The surface this nanobody covers on its target, a PemK/MazF family toxin from a Gordonia type II toxin-antitoxin system, has two parts. One is a patch of strands bearing tryptophans and arginines, and the other is a short helical turn leading into the C-terminal tail.

Target sequence: MFEWDLWPDRRTLRLCEPPRAVVVDMSVLDPTAGRPVGFAPSQVSLRVRAFGVRVEREMPARLVAWLQLCDGQWRALCELPIQSVNGVSRATVTLWVPPEAMRLPADSRTMP

Starting nanobody: EVQLVESGGGLVQAGGSLRLSCVASGISITQPGDAWYRQPPGNERDWVATITHARSSVADSVKGRFTVSRDNAKNTLYLQMNSLEPEDTATYYCWDINLFIWGQGTLVTVSS

Every structure and binding outcome here is a computed prediction, with nothing measured in the laboratory. Residues are numbered sequentially along each chain, not by an antibody scheme. Each candidate is made from the reference, the best design so far, and compared with it.

The first candidate changes Ala54 to Arg and Arg55 to Lys in CDR2, and Phe100 to Leu in CDR3. Ala54 grazes the target, Arg55 forms a salt bridge with target Glu100, and Phe100 rests on target Arg20, Val22 and Leu63. The result is a poorer predicted binder. Leu100 keeps those neighbours and adds a backbone hydrogen bond, but Arg54 finds no stable partner and Lys55 lacks the salt bridge, a plausible source of the loss.

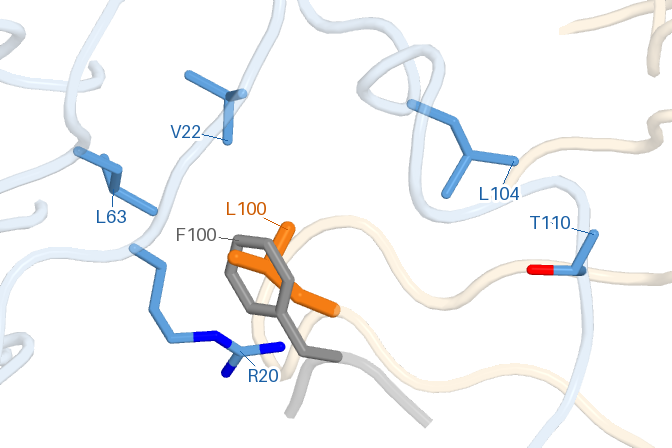
Phe100 to Leu near target Arg20, Val22 and Leu63, with the old side chain gray, the new one orange and target residues blue. Dashes in these pictures mark polar contacts in a single prediction; the discussion ignores those that don't recur across predictions.

Again from the starting design, the next candidate changes Leu99 to Ile and Phe100 to Tyr. Leu99 only brushes target Arg20, against which Phe100 packs. This too is a poorer predicted binder. Although both substitutions are conservative, the nanobody cannot be placed reliably, so no contacts explain why.

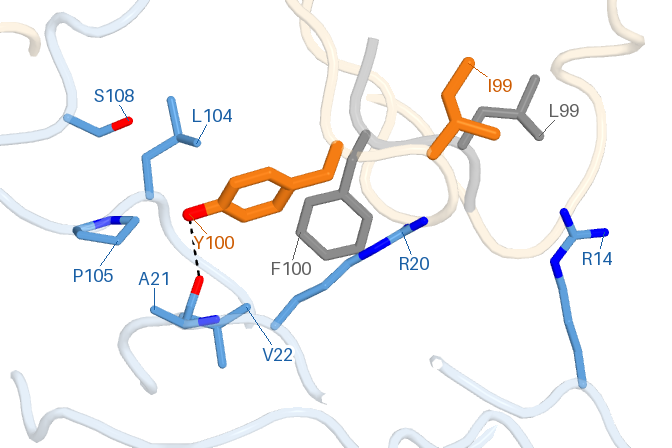
Phe100 to Tyr and Leu99 to Ile, near target Arg14, Arg20 and Val22.

Gln31 to Pro, in CDR1, comes with Arg55 to Ile and Phe100 to Val. The old residues lie against target Trp74, Glu100 and the Arg20 patch, respectively. The candidate is a far poorer predicted binder, with no dependable placement. Isoleucine cannot form a salt bridge, which may contribute.

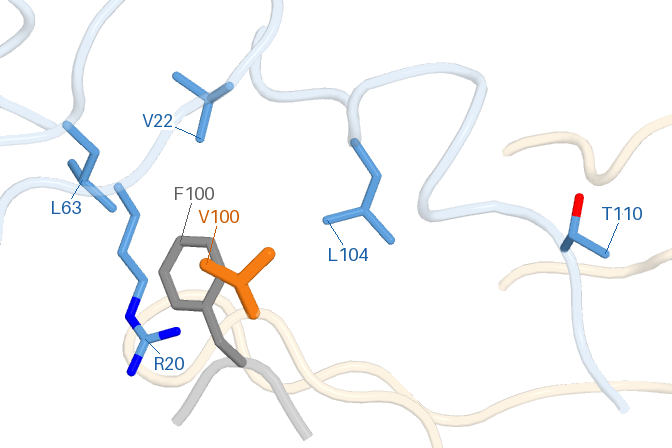
Phe100 to Val beside target Arg20, Val22 and Leu63.

Arg55 to Leu and Phe100 to Leu replace the partner of target Glu100 and the ring on target Val22. Together they give a far poorer predicted binder whose position is uncertain. Leu100 packed in the first candidate, so suspicion falls on the lost positive charge at position 55.

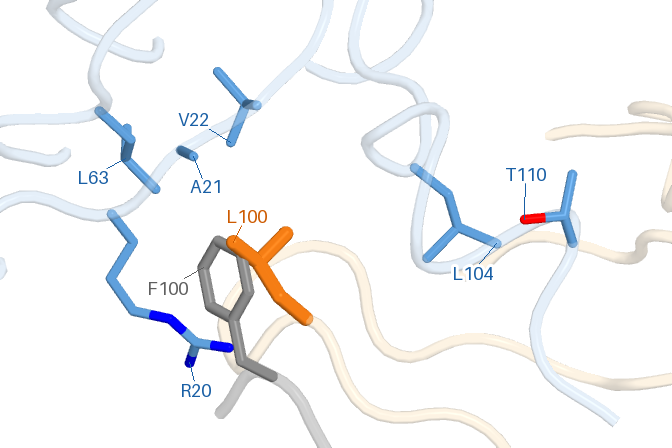
Phe100 to Leu among target Arg20, Val22, Leu63 and Leu104.

Another candidate pairs Pro32 to Tyr with Phe100 to Arg. Pro32 sits on target Trp66 and Trp74, and Phe100 on the patch around target Arg20. It is a far poorer predicted binder and finds no clear orientation. Removing proline may loosen CDR1, and target Arg20 may repel the new arginine.

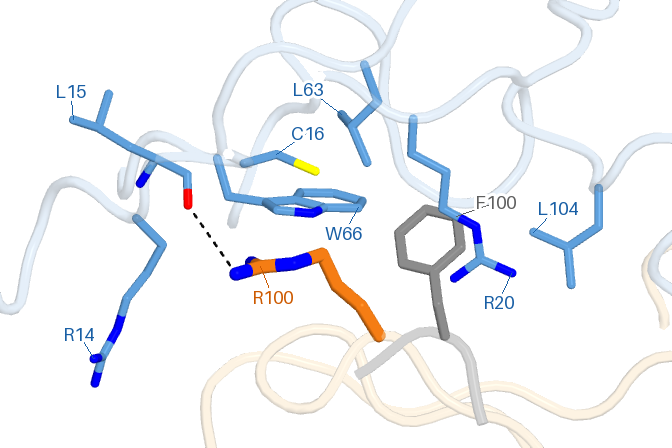
Phe100 to Arg near target Arg14, Arg20 and Trp66.

Next come Gln31 to Leu, Ser57 to Asn and Phe100 to Glu. Gln31 leans on target Trp74, Ser57 in CDR2 skims target Glu100, and Phe100 covers target Arg20, Val22 and Leu63. A far poorer predicted binder results, without trustworthy contacts. A carboxylate might pair with arginine but would be costly to bury beside valine and leucine.

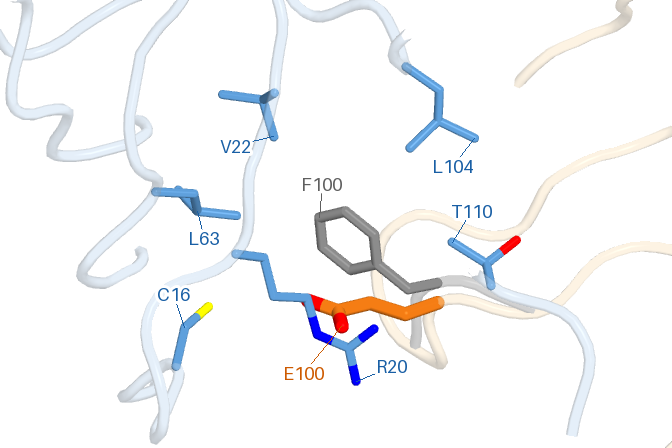
Phe100 to Glu, overlaid on the reference pose, near target Arg20, Val22 and Leu63.

Arg55 to Glu and Ile97 to Asp put acids where the nanobody meets target Glu100 and, through CDR3, target Trp66. This is a far poorer predicted binder. Its placement is unresolved, but like charges facing each other and a charge against a tryptophan ring are both likely penalties.

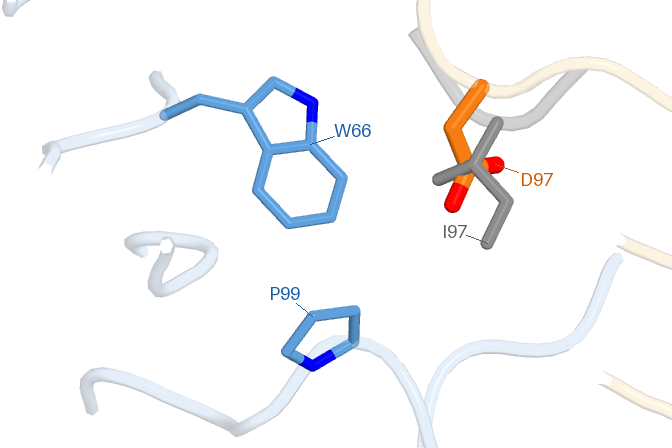
Ile97 to Asp, overlaid on the reference pose, beside target Trp66 and Pro99.

Asp34 to Gln alters a CDR1 residue with no lasting target contact, while Ile97 to Met alters the one lying on target Trp66. The pair makes a better predicted binder and becomes the reference. Gln34 still has no steady partner, but Met97 reaches target Pro99 and Met102 as well as Trp66, and binder Trp95 also meets target Met102. The longer, flexible side chain probably fills this nonpolar site better, though Gln34 may help indirectly.

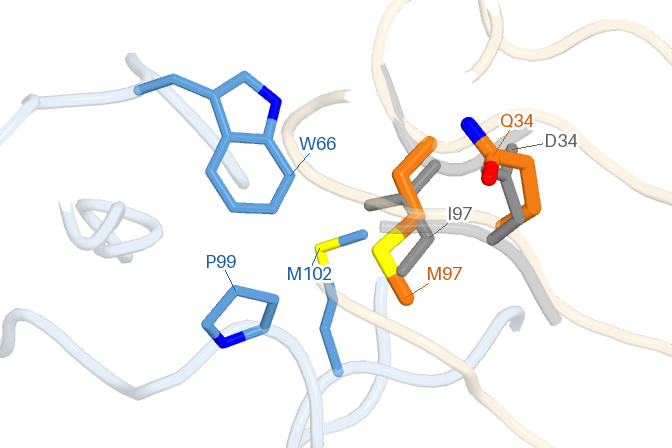
Ile97 to Met and Asp34 to Gln, with target Trp66, Pro99 and Met102.

The following candidate changes Gly33 to Pro, His53 to Asn and Asn98 to Val, one in each CDR. Of the old residues, only Asn98 has a steady contact, with target Arg14. It is a better predicted binder, and all three substitutions are kept. Pro33 lies on target Trp66, Trp74 and Pro99, Val98 joins it on both tryptophans, and Asn53 grazes target Gly72. Binder Met97 gains a backbone hydrogen bond to target Trp66, while binder Gln31 and Pro32 give up some tryptophan contacts. Compact nonpolar cover for these rings probably outweighs that loss.

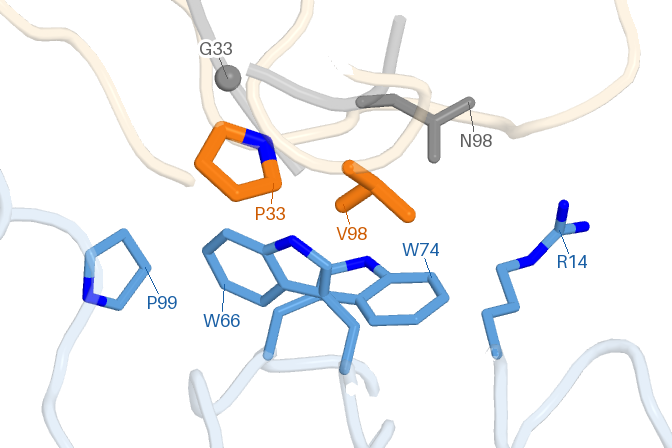
Asn98 to Val and Gly33 to Pro, with target Arg14, Trp66, Trp74 and Pro99.

Ser57 to Asn is now paired with Phe100 to Asn. In this reference Ser57 has no stable partner, and Phe100 rests on target Arg20, Leu63 and Leu104. The outcome is a better predicted binder, which takes over as the reference. Asn57 packs against target Glu100 and hydrogen-bonds to its backbone, while Asn100 trades the ring's packing for a hydrogen bond to target Arg20. These polar links may explain the gain. Asn57 appeared earlier in a far poorer candidate, a reminder that a group's result is no verdict on each member.

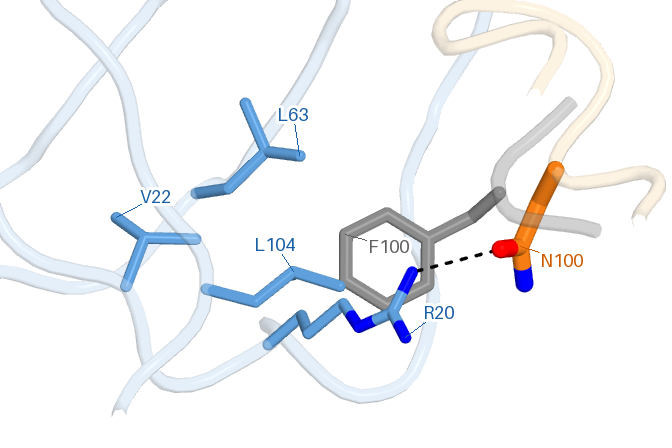
Phe100 to Asn beside target Arg20, Leu63 and Leu104.

Pro33 to Ser and Thr50 to Pro change the residue covering both target tryptophans and a CDR2 residue touching target Glu100. The candidate is a far poorer predicted binder, and the nanobody shifts. Ser33 hydrogen-bonds to target Arg14 and keeps target Trp66 but leaves Trp74 and Pro99, so lost packing is a likely cause. Pro50 retains its contact but may strain the backbone.

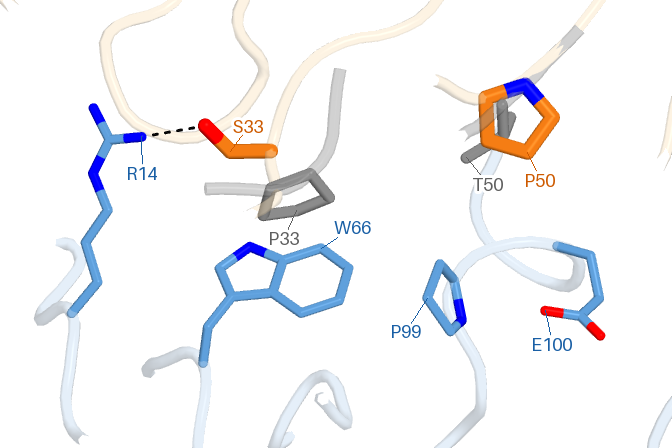
Pro33 to Ser and Thr50 to Pro near target Arg14, Trp66 and Glu100, with the reference overlaid on the new pose.

Pro33 to Tyr, again at the target tryptophans, accompanies Asn57 to His, at the hydrogen bond to target Glu100. They yield a far poorer predicted binder that cannot be positioned with confidence. The larger rings may not fit where the smaller residues did.

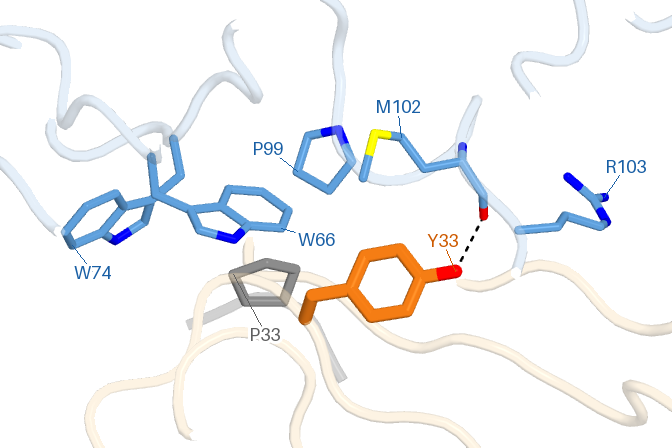
Pro33 to Tyr near target Trp66, Trp74 and Pro99.

Gln31 to Asp, Asn53 to Gly and Leu99 to Asp lie at the rim. Gln31 brushes target Gly72 and Trp74, Asn53 now lacks a steady contact, and Leu99 skims target Arg14. This candidate is a poorer predicted binder. Asp99 gains a salt bridge with target Arg14, and the other two stay peripheral. However, binder Arg45 lets go of target Leu104 and Pro105, and binder Thr52 loses its hydrogen bond to target Glu100, which may outweigh the new charge pair.

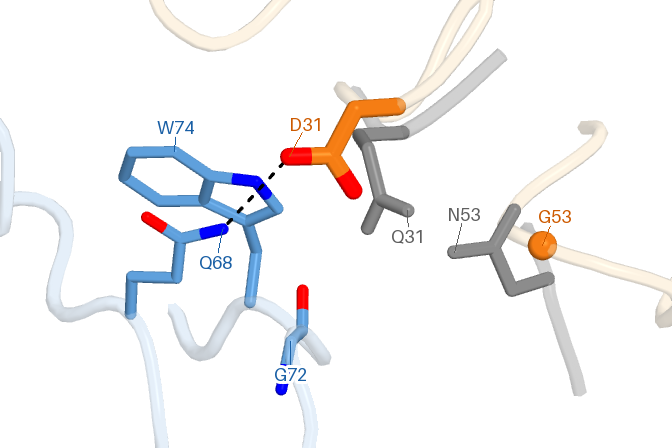
Gln31 to Asp and Asn53 to Gly, with target Gln68, Gly72 and Trp74.

Another candidate combines Ala54 to Asn, Trp95 to Asp and Asn100 to Gln. Ala54 grazes target Gln73, Trp95 in CDR3 covers target Met102 and Leu104, and Asn100 bonds to target Arg20. It proves a far poorer predicted binder. Asn54 hydrogen-bonds to target Gln73, but Asp95 hardly reaches target Leu104 and Gln100 loses the arginine bond. Replacing a large nonpolar surface with a charge probably costs most.

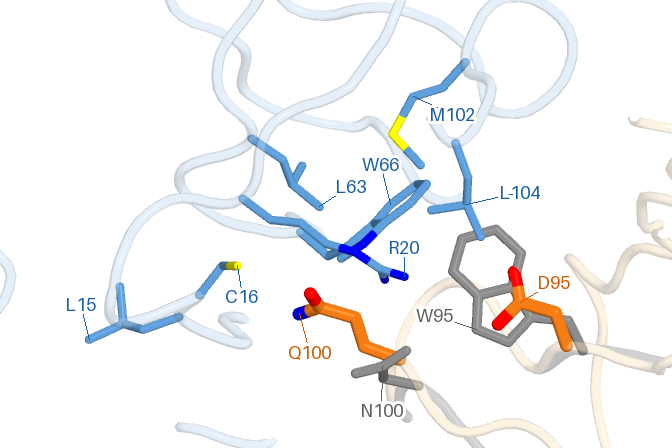
Asn100 to Gln and Trp95 to Asp, with target Arg20, Met102 and Leu104.

Thr50 to Leu and Leu99 to Pro replace a residue against target Glu100 and one lightly touching target Arg14. The result is a far poorer predicted binder with no reliable placement. Leucine may crowd the glutamate, or proline may distort CDR3.

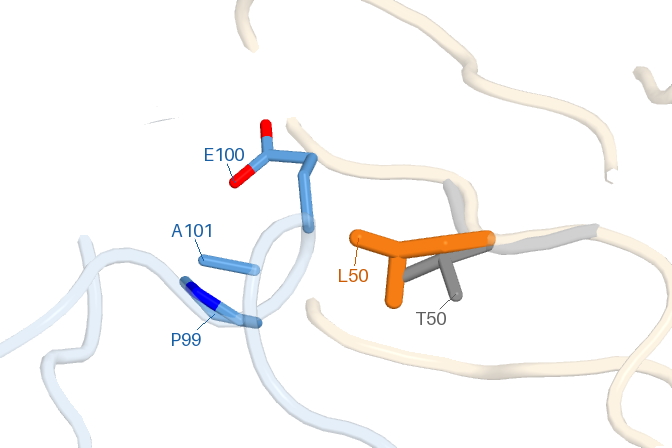
Thr50 to Leu, overlaid on the reference pose, beside target Pro99 and Glu100.

Pro33 to Trp, Thr50 to Asn and Val98 to Trp come together. Pro33 and Val98 share target Trp66 and Trp74, while Thr50 meets target Glu100. This is a far poorer predicted binder, and its contacts are uncertain. Two added tryptophans probably overfill the space beside the target's own.

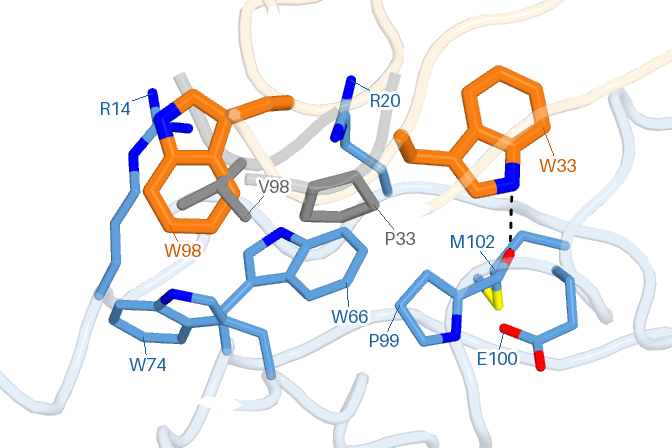
Val98 to Trp and Pro33 to Trp, near target Trp66, Trp74 and Pro99.

Thr50 to Trp and Thr52 to Lys both face target Glu100. Thr50 packs against it, while Thr52 hydrogen-bonds to it and touches target Pro99. They make a far poorer predicted binder. Both new residues still meet the glutamate, and Lys52 bonds to the backbone of target Pro99 and Met102. Yet the nanobody moves, and its framework residues Tyr37 and Gln39 lose target Leu104 and Met111. The added bulk seems to lever it away from the tail.

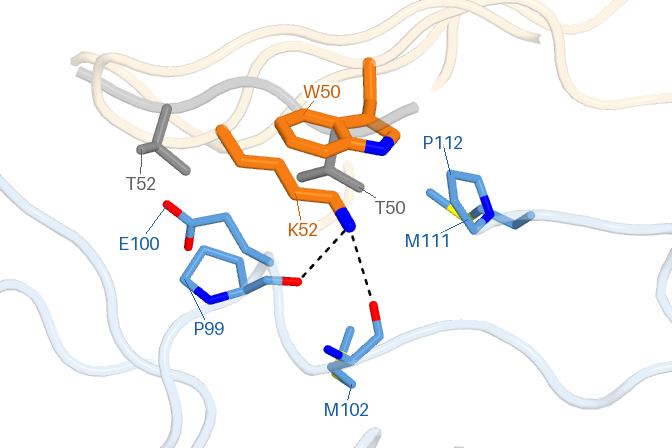
Thr52 to Lys and Thr50 to Trp near target Pro99, Glu100 and Met102, with the reference overlaid on the new pose.

The best design is therefore the tenth candidate, a far better predicted binder than the start, with a confidently modelled interface. It carries Gly33 to Pro, Asp34 to Gln, His53 to Asn, Ser57 to Asn, Ile97 to Met, Asn98 to Val and Phe100 to Asn.

Its sequence: EVQLVESGGGLVQAGGSLRLSCVASGISITQPPQAWYRQPPGNERDWVATITNARSNVADSVKGRFTVSRDNAKNTLYLQMNSLEPEDTATYYCWDMVLNIWGQGTLVTVSS

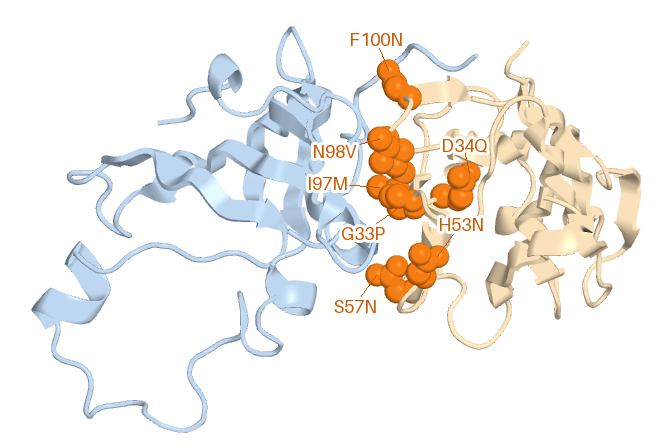
The whole complex, with the target pale blue, the binder pale orange and side chains that differ from the start as orange spheres.

No substitution is tested alone, so the lessons for single positions are inferences. Over target Trp66, Trp74 and Pro99, the predictions favor nonpolar side chains of modest size, here binder Pro33, Met97 and Val98. Around target Glu100 they favor small polar residues and a salt bridge, supplied by binder Thr50, Thr52, Asn57 and Arg55. Beside target Arg20 they favor the short amide of binder Asn100. Along the tail, binder Tyr37, Arg45, Trp95 and Trp102 enclose target Leu104, while binder Trp47 lies on target Arg103 and binder Glu44 pairs with target Arg109. The predictions argue against bulky rings at binder positions 33, 50 and 98, acids at 95 and 97, removing Arg55, and new contacts that come at the expense of the framework's hold on the tail.